Design review of a minibinder against a Xanthomonadales DUF72 domain-containing protein

Target, the DUF72 domain-containing protein: MPTASPRRVAASRIRVGCAGWSIASTQRGLVGDGASQLARYATRFDAVEINSTFYRAHRASTYQRWADSVPTHFRFSAKLPRAITHDARLYGVAPLLQTFLDEVGHLGDTLGCLLVQLPPSLAFDARTATTFFAMLRRRWHRGIACEPRHVSW

Starting binder, 93 residues: MKLRREVKNGVIVFYDEETDKPVAVVPPEELQEELREQLGLDPDDAVGVYPTGDGEMIVIVEDKAALDVELNVELSEEAVEVAEAAGFKLEEL

Backbone model:
Amino acid sequence: MPTASPRRVAASRIRVGCAGWSIASTQRGLVGDGASQLARYATRFDAVEINSTFYRAHRASTYQRWADSVPTHFRFSAKLPRAITHDARLYGVAPLLQTFLDEVGHLGDTLGCLLVQLPPSLAFDARTATTFFAMLRRRWHRGIACEPRHVSW
Amino acid sequence: MKLRREVKNGVIVFYDEETDKPVAVVPPEELQEELREQLGLDPDDAVGVYPTGDGEMIVIVEDKAALDVELNVELSEEAVEVAEAAGFKLEEL
């Protein structure tokens, strides 16, 4: 019999979290202590998806404070702004993308993945997709996840 | 940069040819199904599966229900194969 279980993945390679870090008062007992809601959330969870970045920009100091509120192993993922994915539909977005990356980059090493969530109406167009993802990859070197919602993807 | 589109084991992945890293990954349904089971979720609950670019995995449960369950995940052999095809580099213990 083999002495080790094949196909085991350590918890440190898989980070589980939620969308957003608000904790209902009825759930406060499930998390530990911390100076902020994010700090308390991070006592239980190892990751979070930031959805507010879809709707609005945040200041560099806000991202720095978020990164400072979590342990070094904690990872953020951040949704790209609506202006890029939904309004411009990935086309002609270099300045918008650069602005977003300059801001979100203040999360530093805690930022593990960018989420490119696409509108249901956006059909796959190989030229647009290739141009966008090439542009994104030149500026961002960590994870990129895509959530297409049109069947052509 | 050049992008390479591949379909492996039913998973669509765009790769950066210079770094051989995934650029865009559509999370495989089989992996999502196993994660729902391990986390005690309903079959239609939303689960995000995101790479970090260094082979680690971020799993996002949209409903805060995960606050009430064990958060340790041990993938089956089949799920590990699907994850590796999607570009996750999962270390075994």

At the site, the binder's fifth strand paired with target Arg13 to Gly17, while its third met target Cys146. Its first three strands covered a patch around target Phe124 and Phe133, and a helix and loop reached target Phe45 and Ile14. All structures and outcomes here were computed and would need confirming by experiment.

1. Swapping Ile60Thr and Glu91Trp into the binder was predicted to weaken binding. On the fifth strand, Thr60 gained a hydrogen bond to target Glu49 but gave up isoleucine's packing against Ala19 and Val48. Loop position 91 lost target Arg13. Either loss could have mattered, and the starting binder remained the working design.

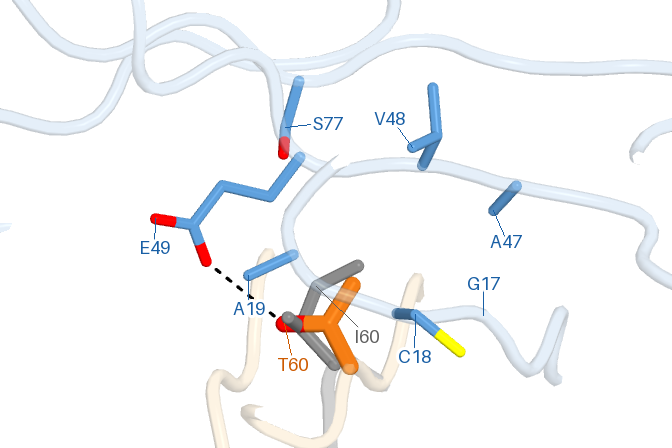
Ile60Thr near target Ala19, Val48 and Glu49, with the old side chain gray, the new one orange and target residues blue. Each close-up shows one of several predicted models, with close polar atoms joined by dashes; some don't hold up in repeat predictions, and the text doesn't count them.

2. Val69Gln with Leu93His was likely a wash. Loop position 69 kept its hydrogen bond to target Arg44, made through the backbone and so plausibly indifferent to the side chain. The binder's last residue lost its contact with target Ala10. Neither edit was kept.

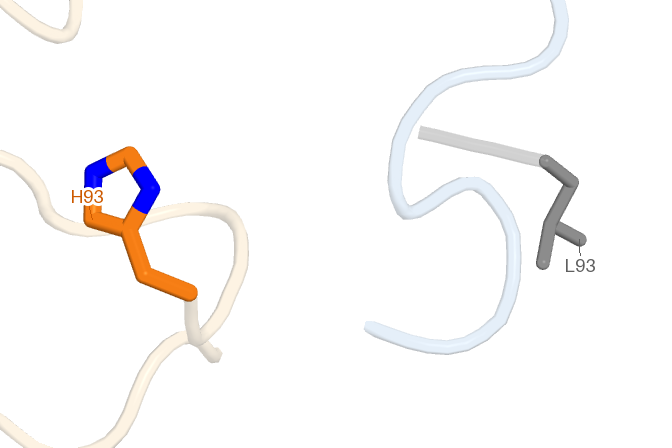
Leu93His, with no target residue near enough to draw.

3. Val23Trp with Lys89Asp was likely neutral for binding, relative to the working design. On the third strand, tryptophan reached beyond target Arg137 to Phe133 and Ala134, but binder Ala24 lost Phe133 and binder Val25 lost its backbone bond to Cys146. These changes may have cancelled. Loop position 89 lost only a marginal contact with target Arg13. The pair was dropped.

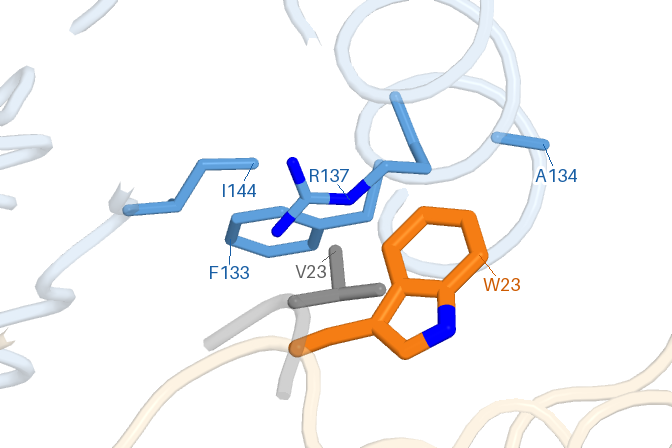
Val23Trp beside target Phe133, Ala134 and Arg137.

4. Introducing Ile58Asp was predicted to leave a far weaker binder, and it was discarded. The fifth-strand isoleucine had rested against target Ala47 and Arg75. The variant could not be placed reliably, but burying a charge in place of a hydrophobic side chain was a plausible cause.

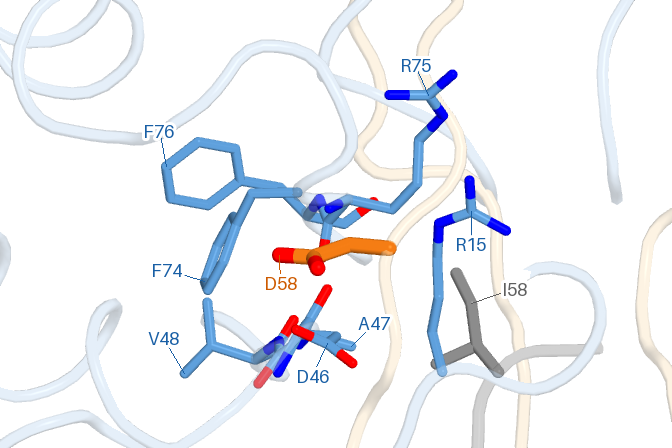
Ile58Asp with target Arg15, Ala47 and Arg75.

5. Pro27Gln with Asp63Arg was likely an improvement. In a binder loop, Gln27 formed a backbone hydrogen bond with target Cys146, which proline had only grazed, and lay against Glu147. In the second helix, where aspartate had lacked a steady partner, Arg63 hydrogen-bonded to the backbone of target Ala19, Gly20 and Ser22. Both edits added hydrogen-bond donors, so either could have helped. Both entered the working design.

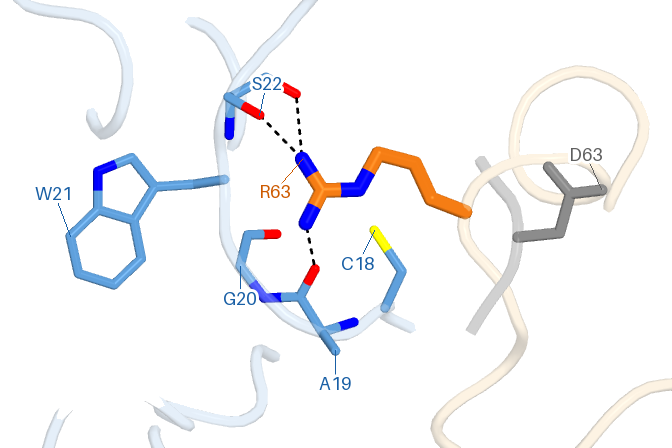
Asp63Arg beside target Ala19, Gly20 and Ser22.

6. Leu71Glu was likely very detrimental to binding and was not kept. The loop leucine had packed against target Val16, whereas glutamate only brushed Ala11, and binder Val69 lost its bond to target Arg44. A charge probably suited this nonpolar spot poorly and unsettled the loop.

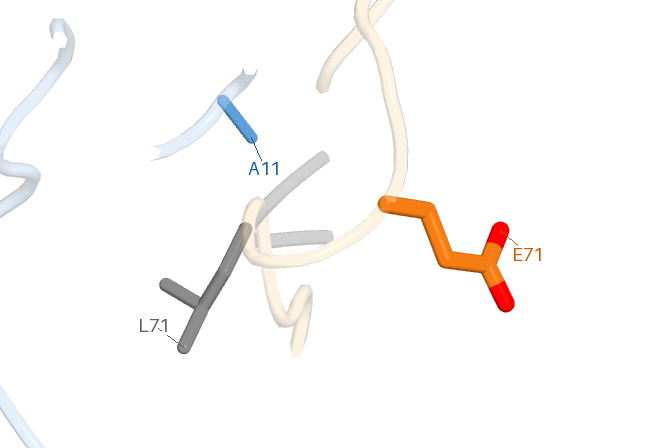
Leu71Glu with target Ala11.

7. Swapping in Arg5Val and Ile60Tyr was predicted to weaken binding greatly, and both were dropped. First-strand Arg5 had contacted target Phe124, and Ile60 had fitted against target Gly17, Cys18, Val48 and Glu49. No dependable pose emerged. Crowding by tyrosine, loss of arginine's reach, or both could have been responsible.

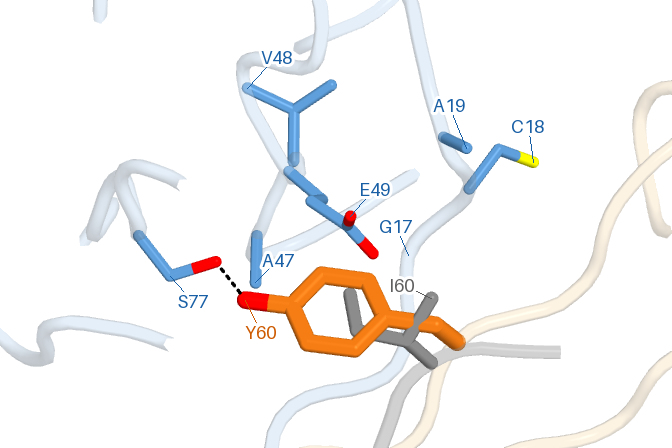
Ile60Tyr with target Gly17, Cys18, Val48 and Glu49.

8. Glu56His was likely a setback. The loop glutamate had formed salt bridges with target Arg13 and Arg15, while the largely neutral histidine retained only packing against Arg13. This suggested that the basic patch favored an acidic partner, and Glu56 stayed.

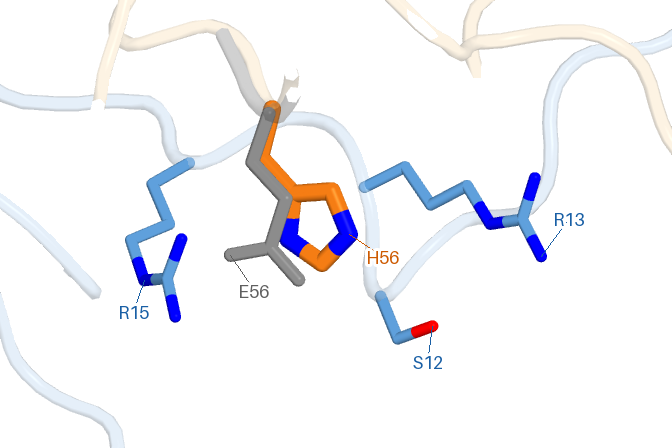
Glu56His beside target Arg13 and Arg15.

9. Val26Ala with Glu74Asp was likely detrimental to binding. Third-strand Ala26 still met target Pro148, with less nonpolar surface to offer. Loop Asp74 settled against target Arg7, which glutamate had only skimmed. Binder Pro51, Leu75 and Lys89 also lost contacts, leaving the cause unclear. Neither edit was kept.

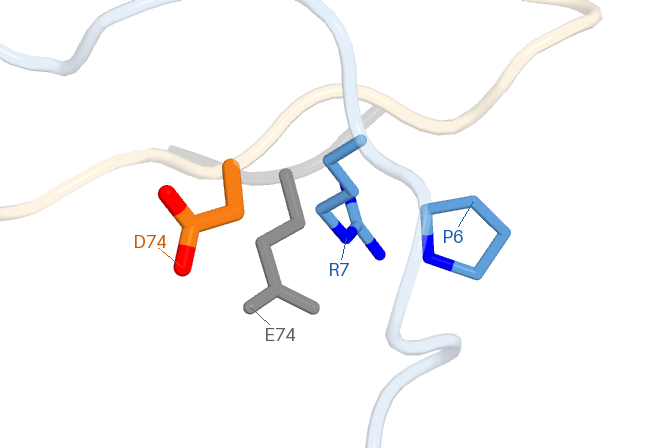
Glu74Asp near target Pro6 and Arg7.

10. Introducing Glu77Ala was predicted to leave an about equally good binder. This third-helix position lost its packing against target Arg7, apparently a dispensable contact. The working design was unchanged.

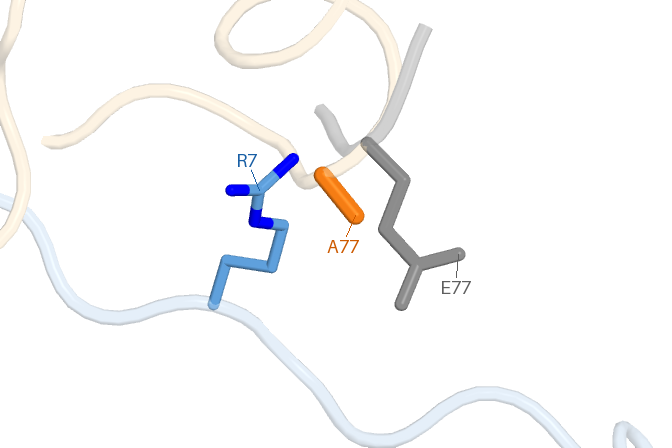
Glu77Ala near target Arg7.

11. Phe14Lys was likely a wash and was not adopted. The second-strand phenylalanine had nestled among target Phe124, Phe133 and Trp153. Lysine held none of them, and binder Gln27 lost its backbone bond to target Cys146. The contacts did not explain why this cost so little.

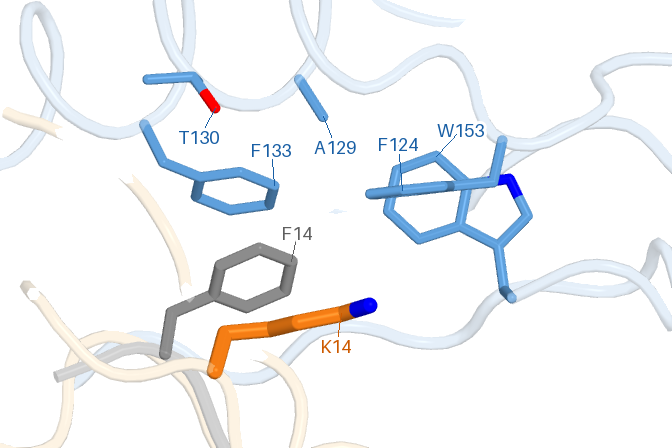
Phe14Lys with target Phe124, Phe133 and Trp153.

12. Pro51Leu was likely harmful to binding, relative to the working design. The fourth-strand proline had sat against target Cys113, Gly143, Ile144 and Ala145, whereas leucine made only glancing contact with the first three. The compact ring probably fitted better than a longer side chain, and it was retained.

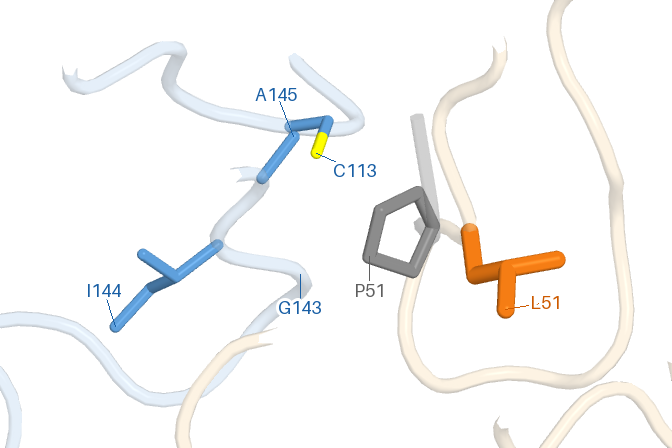
Pro51Leu beside target Cys113, Gly143, Ile144 and Ala145.

13. Swapping in Leu3Ile was predicted to give a stronger binder, and it joined the working design. This first-strand position kept target Thr130 and Ala134 but lost Phe133. Elsewhere, binder Glu92 gained a salt bridge to target Arg7, while some backbone bonds disappeared. Isoleucine's preference for strands may have helped, since local contacts offered no clear explanation.

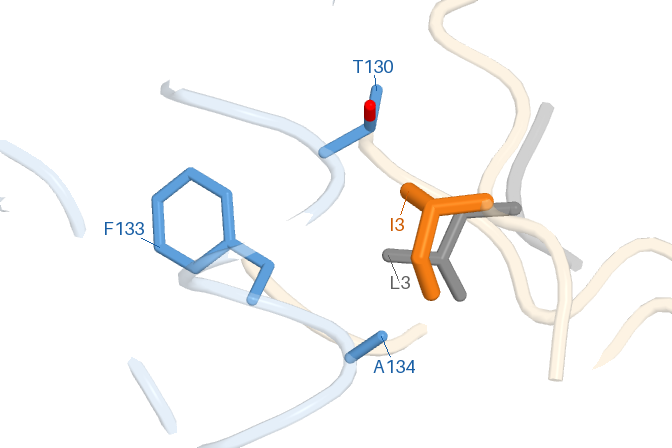
Leu3Ile near target Thr130, Phe133 and Ala134.

14. Arg5Gln was likely a major setback and was discarded. Arginine had lain against target Phe124 and hydrogen-bonded to the Trp153 backbone, while the shorter, uncharged glutamine scarcely reached either. Arginine's length and donor groups seemed important, so its removal could also have contributed in trial 7.

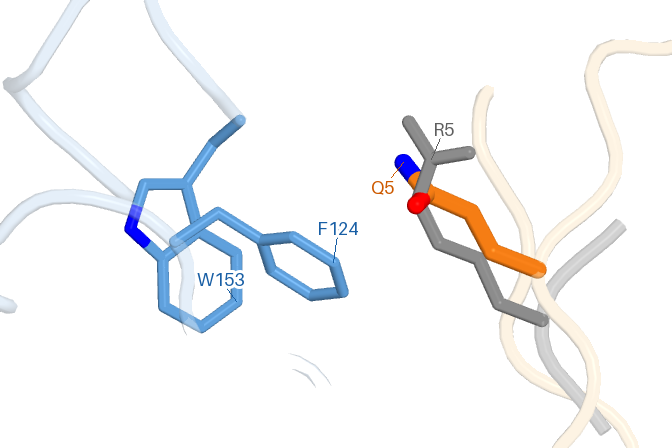
Arg5Gln beside target Phe124 and Trp153.

15. Leu67Ile with Glu91Phe was likely detrimental to binding. In the second helix, Ile67 kept target Leu30, Arg44 and Phe45 but lost target Gln27. Phe91 gained a backbone bond to target Ala10, while neighboring Glu92 lost its salt bridge. Isoleucine's poorer fit to helices or a shifted tail could have been responsible. Both edits were dropped.

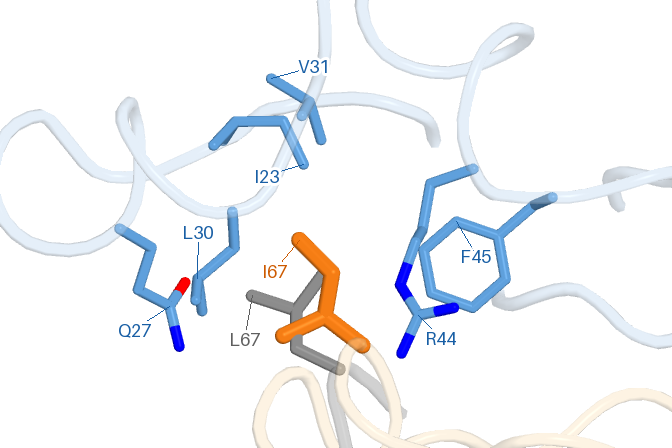
Leu67Ile with target Gln27, Leu30, Arg44 and Phe45.

16. Introducing Ala24Glu and Ile60Leu was predicted to leave a much weaker binder, and neither was kept. Both positions retained their partners, but binder Val25 lost its backbone bonds to target Ile144 and Cys146. A charge against target Phe133 and Ile144 may have disrupted the third strand's pairing, though leucine's different branching could not be excluded.

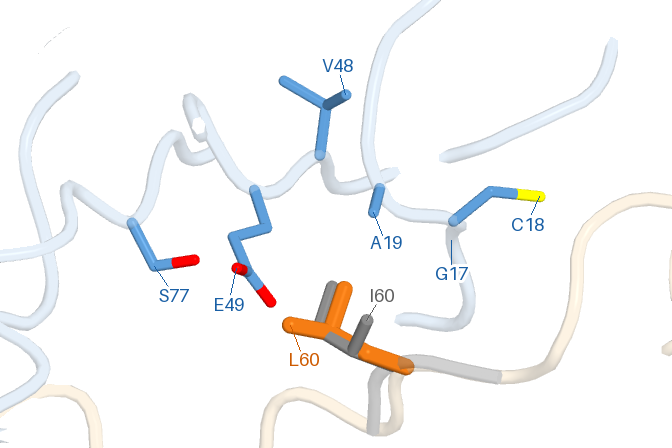
Ile60Leu beside target Gly17, Cys18, Val48 and Glu49.

The best design came from trial 13 and carried Leu3Ile, Pro27Gln and Asp63Arg. It was predicted to bind far better than the start, with a confidently modelled interface.

Final binder: MKIRREVKNGVIVFYDEETDKPVAVVQPEELQEELREQLGLDPDDAVGVYPTGDGEMIVIVERKAALDVELNVELSEEAVEVAEAAGFKLEEL

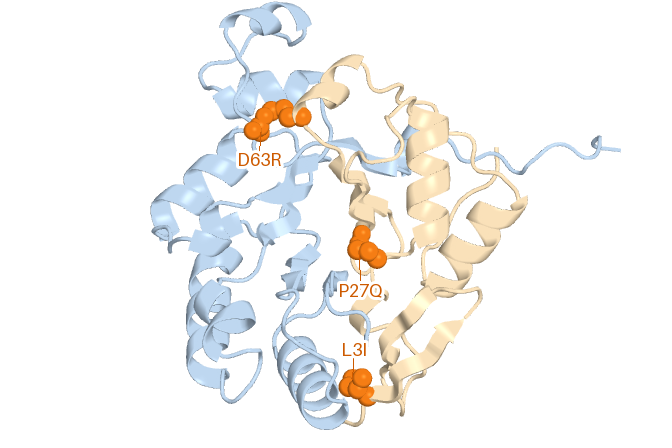
The final complex, with the target pale blue, the binder pale orange and side chains that differ from the start as orange spheres.

The predictions favored backbone pairing along two target stretches, Arg15 to Gly17 and Gly143 to Cys146. Single edits supported hydrophobic binder residues at 58 and 71, facing target Ala47 and Val16, and an acid at 56 near target Arg15. They also favored the binder's long Arg5, compact Pro51 and branched Ile3. Gln27 and Arg63 were supported only as a pair, and keeping Ile60, Ala24, Val26 and Leu67 looked prudent, although none was edited alone. Binder positions 14 and 77 tolerated the replacements tried. The predictions argued against putting acids at the nonpolar anchors, neutralizing Glu56, shortening Arg5 or making changes that undid the third strand's pairing.